# Replacements in a minibinder for a SMI1/KNR4 family protein

The target is a SMI1/KNR4 family (SUKH-1) protein from Flavobacteriaceae.

Target sequence: MIKYEYLKEFEGNSGITSEKLSFLKLPERLPEDYIELLKQFNGGEGEVGEEYLVLHKADELIEINKDIEIAKFDKNIFVIGSNGGGEFVAIDFRNEKPIYILIPFIFEYDAIIELGSNIDELFERIYTVGFFE

Starting binder sequence: QEPTEEEKEILEEVLELMDILAEVYEGKLKGRKKGERKAEKKLLKNIAKLRHAVPESLLEEIREKRREQREERKEVRRRR

Predicted complex (target, then binder):
């Protein structure tokens, strides 16, 4: 559960219904905690601590990932948001356990920053230490 | 090798967008208007074109500029 204090300046959109989510053909490997987040907030943006966070709406995800051609770089990375400043927030499926990461818009493995292994850790990391530690 | 005129235009547009994004990001941290996303949307539309159209050496220049911007952000945060 994301602590309320982490969300005070984050403007989340209304959650997506399970019915609408079922039509969107999102990757089945998306972590359950991210899917539950979409049902709570269907994307949104705002300040989390001293950082800015954008989470994309569920119905934008497929087109965004297609348009930026993330799969041509690595088929096991799926973009879910950004920091509003040229870095994407993504889910990294390259290993056994999915990890939330920050990756620059000009994709580069050496520039990937691991943010956390679940949504709670993601928000805590951003709130307490930021993206660039 | 010299980039083509089209490649130069794409590179210049992306570099301009990167500068705009850095400014928007700083503005959002300092009382900027919420929801100003024009630069990011333009960048999203051009990222694939950039990676296809320009030589790797120009992509590396862009990467280096972003690394410098990241280091500047780290320095600001450490000073408080």
């Amino acid at each position: 559960m994301i602590k309320y204090e982490y969300l005070k300046e984050f403007e989340g959109n209304s959650g997506i219904t399970s019915e609408k989510l079922s039509f969107l053909k999102l990757p089945e490997r998306l972590p359950e905690d991210y899917i539950e987040l979409l049902k709570q907030f269907n994307g949104g943006e705002g300040e989390v601590g001293e950082e800015y966070l954008v989470l994309h709406k569920a119905d934008e995800l497929i087109e965004i990932n297609k348009d930026i051609e993330i799969a041509k770089f690595d088929k096991n990375i799926f973009v879910i948001g950004s920091n509003g400043g040229g870095e994407f927030v993504a889910i990294d499926f390259r290993n056994e356990k999915p990890i939330y990461i920050l990756i620059p818009f000009i994709f580069e493995y050496d520039a990937i920053i691991e943010l956390g292994s679940n949504i709670d850790e993601l928000f805590e990391r951003i709130y307490t230490v930021g993206f660039f530690e | 090798q010299e980039p083509t005129e089209e490649e130069k235009e794409i590179l210049e547009e992306v570099l301009e967008l990167m500068d705009i994004l850095a400014e928007v990001y700083e503005g959002k941290l300092k009382g900027r208007k919420k929801g100003e996303r024009k630069a990011e949307k333009k960048l999203l539309k051009n990222i694939a074109k950039l990676r296809h159209a320009v030589p790797e050496s120009l992509l590396e220049e862009i990467r280096e500029k972003r690394r410098e911007q990241r280091e500047e952000r780290k320095e600001v945060r450490r000073r408080r």

All structures and binding changes described here are computed predictions, not experimental observations.

## I47->K and I62->V

The binder's I47, in helix 2, rests against the target's F88 and F105, and its I62, in helix 3, also meets F105. Does replacing them with lysine and valine weaken or strengthen the predicted association?

It weakens it, so the starting design remains the baseline, the best design so far. The candidate cannot be placed reliably on the target. A charge among aromatic rings is probably costly, but the shorter valine could also be responsible.

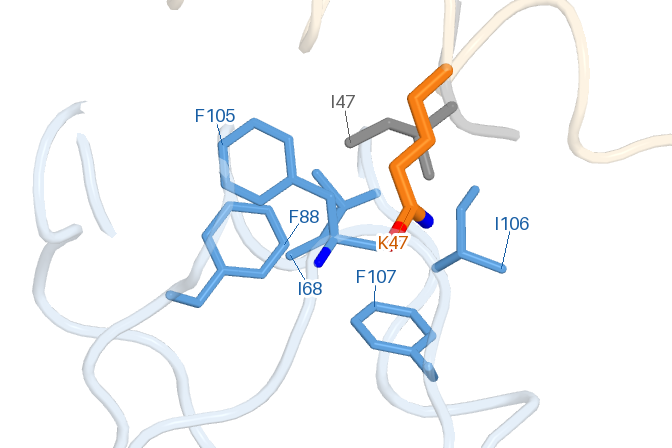
I47->K near the target's F88, F105 and I106, with the old side chain gray, the new one orange and target residues blue. The close-ups each come from a single predicted structure, whose polar contacts are dashed; the description keeps to bonds found in a majority of the models.

## I62->D

Here only the binder's I62, which lies against the target's F105, is replaced. Is the target expected to be bound less tightly?

Yes, less tightly, and the baseline stays. No dependable binding arrangement emerges. Aspartate is short and charged, which likely makes it a poor substitute for isoleucine on a hydrophobic surface.

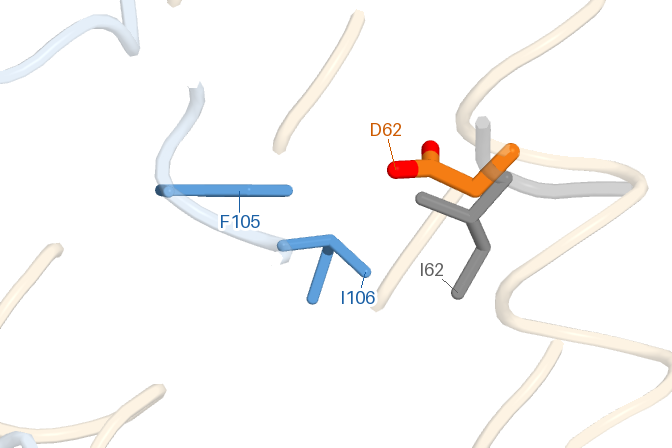
I62->D beside the target's F105 and I106, with the candidate laid onto the baseline's pose.

## E7->Q

The binder's E7 sits in helix 1 and has no lasting contact with the target. Does glutamine here leave predicted binding intact?

Yes, and it improves it, making this candidate the baseline. Q7 also stays clear of the target, though the binder's K34 now touches the target's E45. The contacts do not really explain the gain, but shedding a negative charge may help against an acidic target.

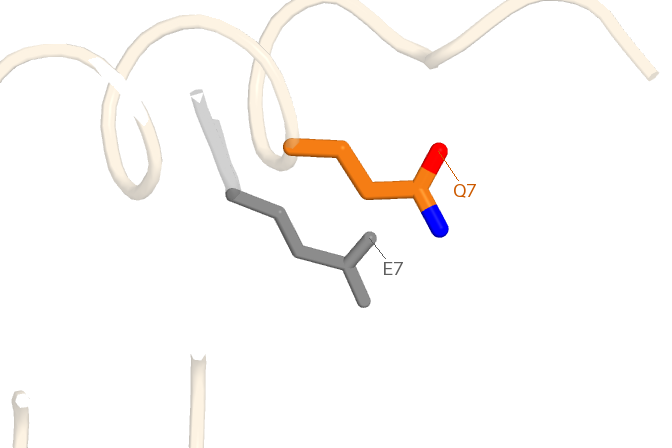
E7->Q, with the old binder laid onto the new pose and no target residue near enough to draw.

## R63->D

The binder's R63, in helix 3, lies along the target's I106 and E108, forms a salt bridge with E108 and hydrogen-bonds to the backbone of F107. Does aspartate weaken or strengthen the modelled association?

It weakens it and is not kept. D63 puts a negative charge near E108, and the binder shifts. Its R67 loses a salt bridge to E108, while its K34 and R37 slip off the target's E45 and V54, respectively. Turning attraction into repulsion is a likely cause.

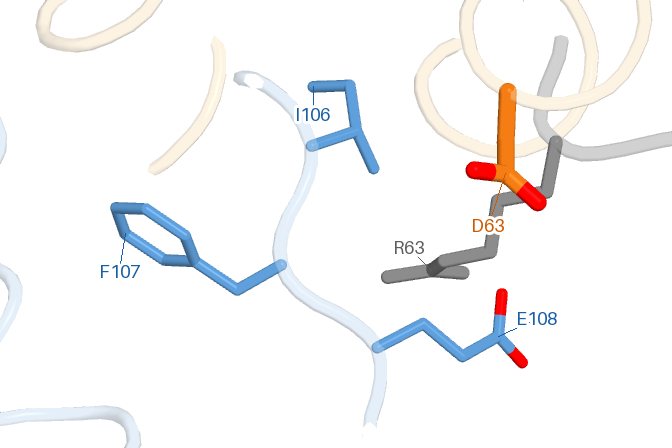
R63->D beside the target's I106, F107 and E108.

## R63->I

Isoleucine puts an uncharged side chain in place of the same arginine, which engages the target's I106, F107 and E108. Will predicted binding be less tight?

Yes, far less tight, and the baseline keeps R63. The binder's position on the target becomes uncertain. Avoiding repulsion is apparently not enough, since isoleucine supplies neither the salt bridge nor the hydrogen bond.

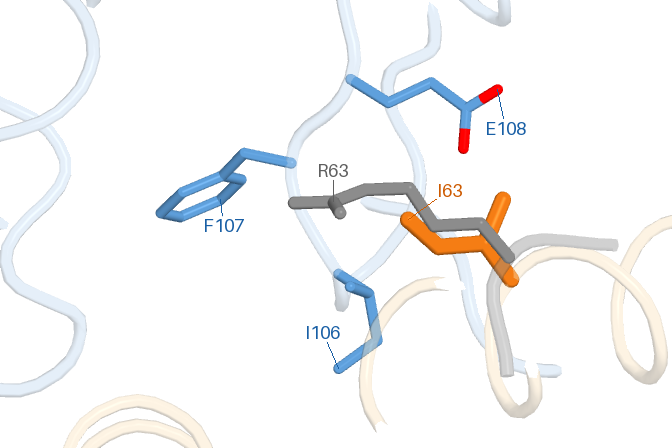
R63->I near the target's I106, F107 and E108.

## L17->S and A48->L

The binder's L17, in helix 1, makes no consistent target contact, while its A48, in helix 2, touches the target's E69. Do serine and leucine leave computed binding intact?

Yes, and they improve it greatly, so both enter the baseline. S17 remains out of contact, and L48 settles against the target's I68. The binder's E40 gains a hydrogen bond to the target's G86 backbone, and its R70 reaches the target's I113. The binder's K34 contact with the target's E45 disappears, as do hydrogen bonds from its H52 and R63 to the target's E69 and F107.

Leucine meeting isoleucine is a plausible source of the gain, but neither replacement is tested alone.

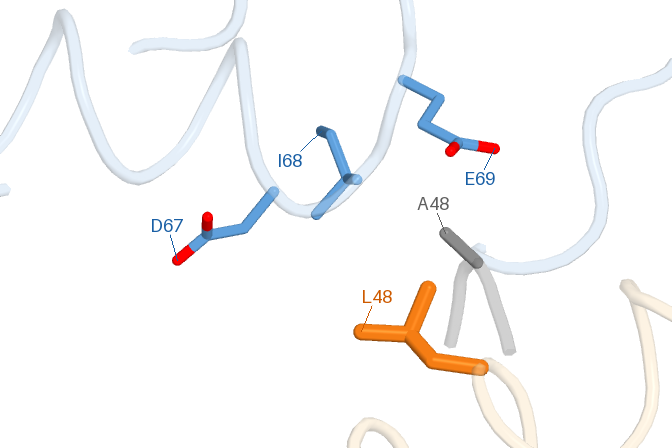
A48->L beside the target's D67, I68 and E69.

## E40->P

The binder's E40, in helix 2, hydrogen-bonds to the target's S82 and the backbone of G84, G85 and G86, and also touches G84 and F105. Does proline weaken or strengthen the predicted association?

It weakens it sharply and is dropped. No trustworthy placement is found. Proline cannot accept hydrogen bonds from this glycine-rich loop as a carboxylate does, and it may also distort the helix.

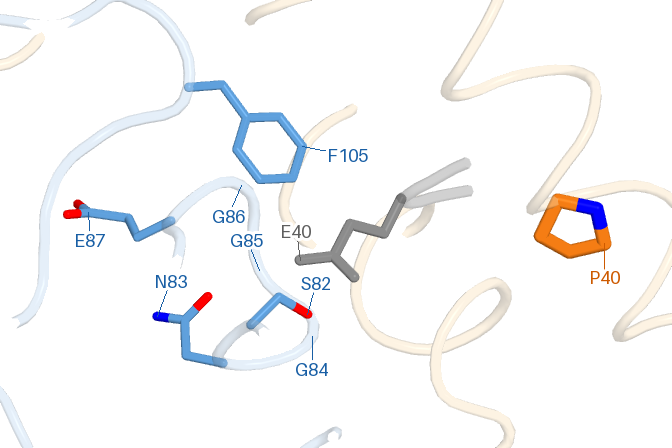
E40->P at the target's S82 to E87 stretch and F105, with the candidate laid onto the baseline's pose.

## R37->K and R66->L

The binder's R37, in helix 2, forms a salt bridge with the target's E45 and touches V54. Its R66, in helix 3, now lies on the target's P104 and pairs with E108. Is the target expected to be held less tightly with lysine and leucine?

No, about equally tightly, and the baseline is unchanged. K37 keeps the salt bridge and L66 keeps the P104 contact. The binder's H52 regains its hydrogen bond to the target's E69, while its R77 stops resting on the target's E50. The bridge from position 66 seems dispensable, although the two replacements could offset each other.

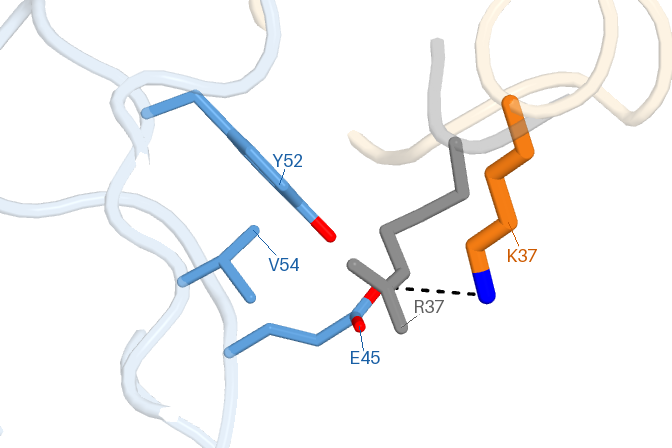
R37->K near the target's E45, Y52 and V54.

## R66->N

This candidate changes only the binder's R66, which contacts the target's P104 and E108. Does asparagine leave modelled binding intact?

Yes, and it improves it, so N66 joins the baseline. It hydrogen-bonds to the target's E87, and the binder's R63 recovers its bond to the target's F107 backbone. The smaller polar side chain may suit E87 while leaving R63 more room to settle.

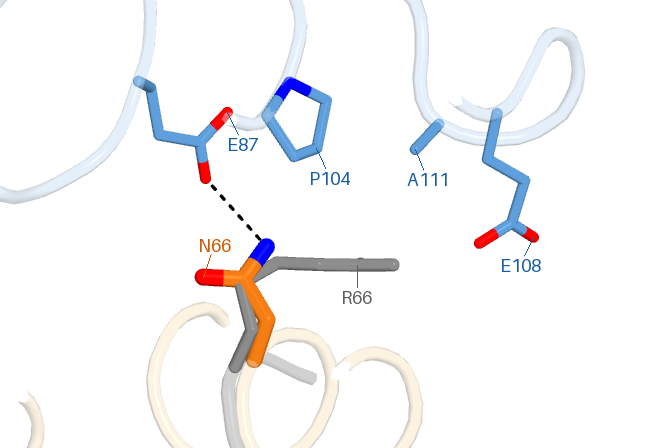
R66->N among the target's E87, P104, E108 and A111.

## R63->E

The binder's R63 again holds the target's I106, F107 backbone and E108. Does glutamate weaken or strengthen the computed association?

It weakens it greatly and is discarded. E63 still touches I106 but brings a like charge close to E108. The binder's N66 and R77 lose their links to the target's E87 and E51, respectively, though its R70 gains contact with the target's P104. As with aspartate, losing the positive charge and adding repulsion probably both hurt.

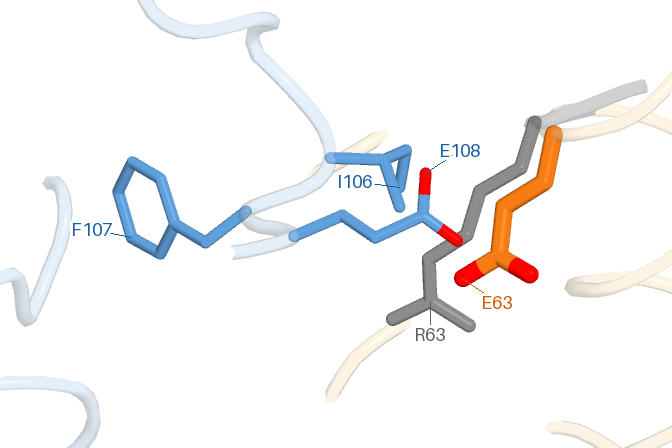
R63->E facing the target's I106, F107 and E108.

## E36->I

The binder's E36, in helix 2, has no persistent partner on the target. Will isoleucine make predicted binding less tight?

No, it stays about as tight, and E36 is retained. I36 nestles against the target's Y52 and G84. The binder's Y25 moves from the target's E51 to those same residues, hydrogen-bonding to the Y52 backbone, while its L48 leaves the target's I68. The gains and losses may simply cancel.

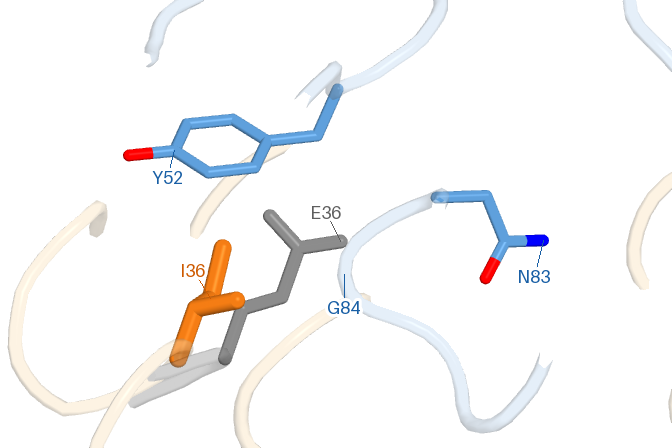
E36->I near the target's Y52, N83 and G84.

## R51->I and R80->K

The binder's R51, in helix 2, hydrogen-bonds to the target's I68 backbone and lies against F107. Its terminal R80 forms a salt bridge with the target's E50. Do isoleucine and lysine leave predicted binding intact?

No, they impair it, and neither is kept. I51 only grazes the target's E69 and I106, and K80 scarcely reaches E50. The binder's R77 also loses its bridge to the target's E51. Arginine's reach and hydrogen bonding may matter at either site, but the effects cannot be separated.

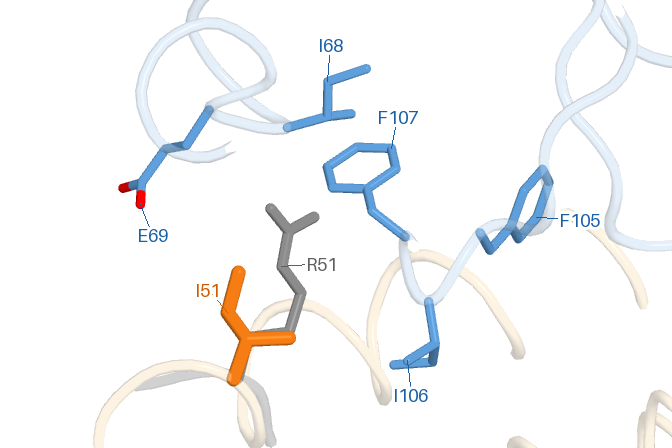
R51->I among the target's I68, E69, F105, I106 and F107.

## I62->G

In the current baseline, the binder's I62 leans on the target's I106. Does glycine weaken or strengthen the modelled association?

It weakens it severely, so I62 stays. G62 makes almost no contact with I106. Together with the aspartate result, this suggests a need for hydrophobic bulk, and glycine may also loosen helix 3.

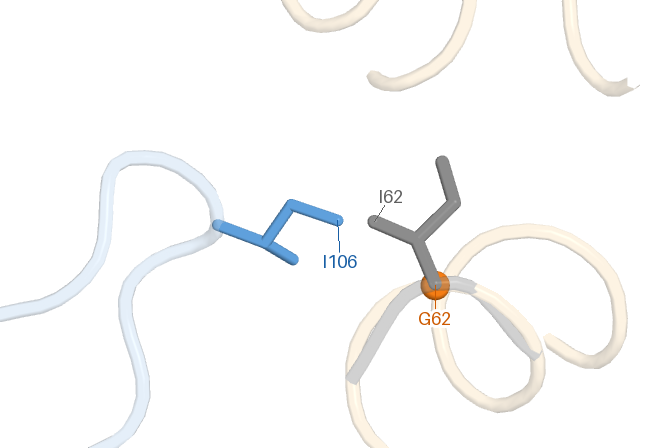
I62->G next to the target's I106.

## R63->L

Leucine takes the place of the binder's R63, with its contacts to the target's I106, F107 and E108. Is the target expected to be bound less tightly?

Yes, much less tightly, and the baseline stands. L63 still lies against I106 and E108, but the salt bridge and backbone hydrogen bond are gone. The binder's R51 also lets go of the target's I68 backbone. This suggests that close packing cannot replace arginine's charged tip.

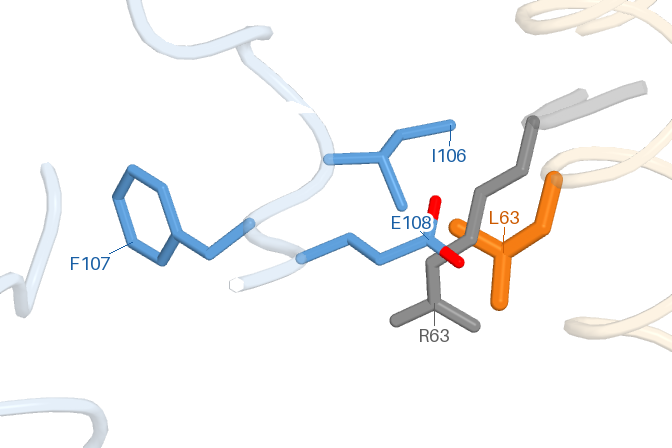
R63->L against the target's I106, F107 and E108.

## L48->I

The binder's L48 rests on the target's I68. Does its isomer, isoleucine, leave computed binding intact?

Yes, essentially untouched, and the baseline keeps leucine. I48 merely brushes the target's D67 and I68. A snug fit here therefore seems inessential, which cautions against crediting that contact alone for the earlier large gain.

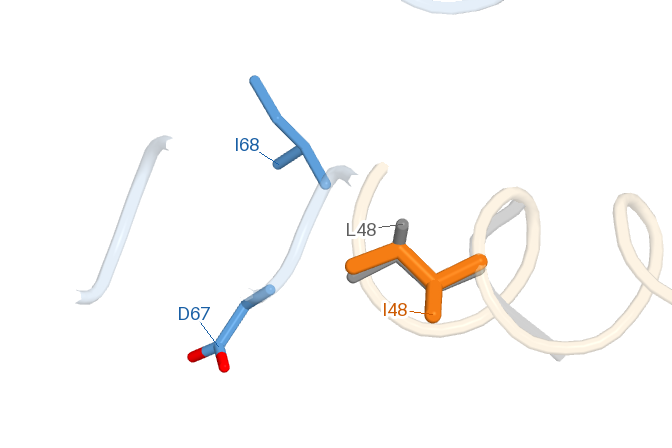
L48->I beside the target's D67 and I68.

## R37->Q

The binder's R37 lies against the target's E45 and forms a salt bridge with it. Does glutamine weaken or strengthen the predicted association?

It weakens it and is not carried forward. Q37 hydrogen-bonds to E45 but offers no opposing charge. Since the lysine-bearing candidate kept the bridge and held level, positive charge is probably what counts.

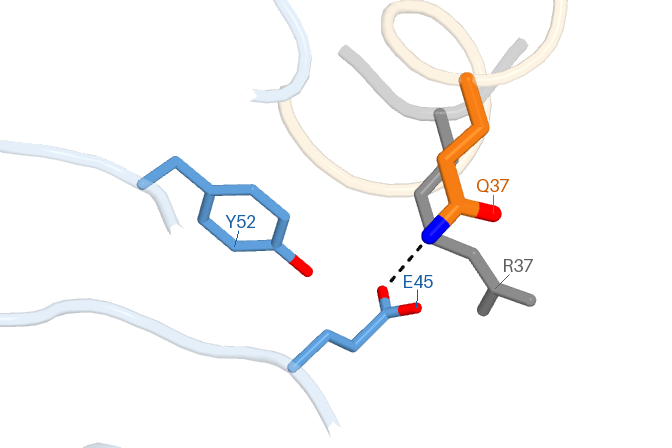
R37->Q near the target's E45 and Y52.

## E40->Y and R63->W

The binder's E40 grips the target's S82 and G84 to G86, while its R63 engages the target's I106 to E108. Will aromatic side chains at both sites make modelled binding less tight?

Yes, far less tight, and both are rejected. The candidate finds no convincing position on the target. Bulky rings probably cannot reproduce either set of polar interactions, though each replacement's share is unknown.

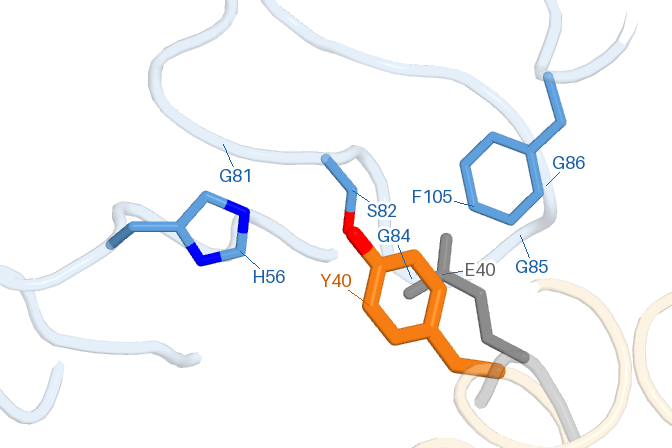
E40->Y near the target's S82, G84 to G86 and F105, with the candidate laid onto the baseline's pose.

## I47->L

The binder's I47 now sits against the target's F105 and I106. Does leucine leave predicted binding intact?

Yes, virtually unchanged, so the baseline keeps I47. L47 preserves both contacts. The binder's R51 trades the target's I68 and F107 for a hydrogen bond to the D67 backbone and contact with E69. The patch appears to accept either hydrophobic shape.

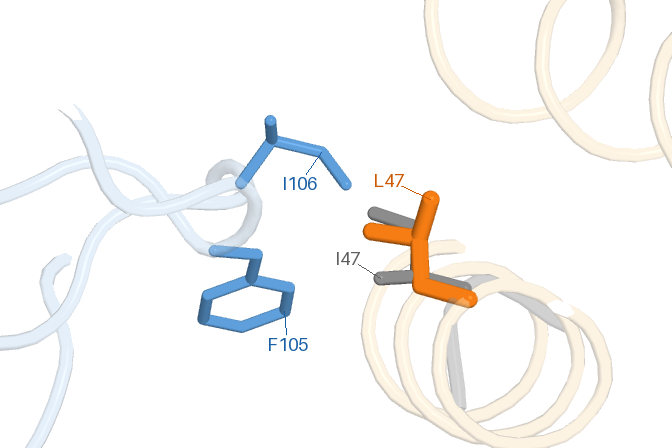
I47->L against the target's F105 and I106.

## What does this target want from a binder?

The best design carries E7->Q, L17->S, A48->L and R66->N. It is predicted to bind far better than the starting design, with a confidently modelled interface.

Final binder sequence: QEPTEEQKEILEEVLESMDILAEVYEGKLKGRKKGERKAEKKLLKNILKLRHAVPESLLEEIREKNREQREERKEVRRRR

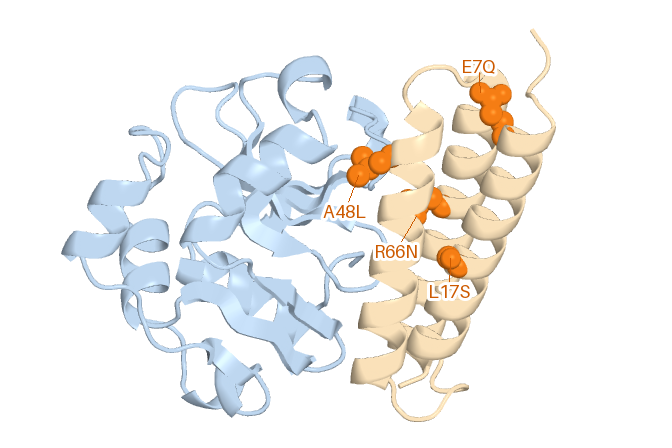
The final complex, with the target pale blue, the binder pale orange and side chains that differ from the start as orange spheres.

The predictions favor a hydrophobic center. The binder's L43, L44, I47, L48 and I62 cover the target's I68, F88, F105 and I106. Leucine and isoleucine serve about equally at binder positions 47 and 48, while position 62 does poorly with aspartate or glycine.

Around that center, they favor specific polar partners: arginine at binder position 63 for the target's F107 backbone and E108, glutamate at 40 for the target's glycine-rich loop, a positive charge at 37 for the target's E45, and asparagine at 66 for the target's E87. The binder's R51 and R80 are best kept, although they are only tested together. Its R67, R70 and R77 also pair with target glutamates, but are never varied.

The predictions disfavor acidic or purely hydrophobic side chains at binder position 63, proline at 40 and, less certainly, charge at 47. New contacts alone, as at position 36, need not improve predicted binding, while a replacement outside the interface, as at position 7, can.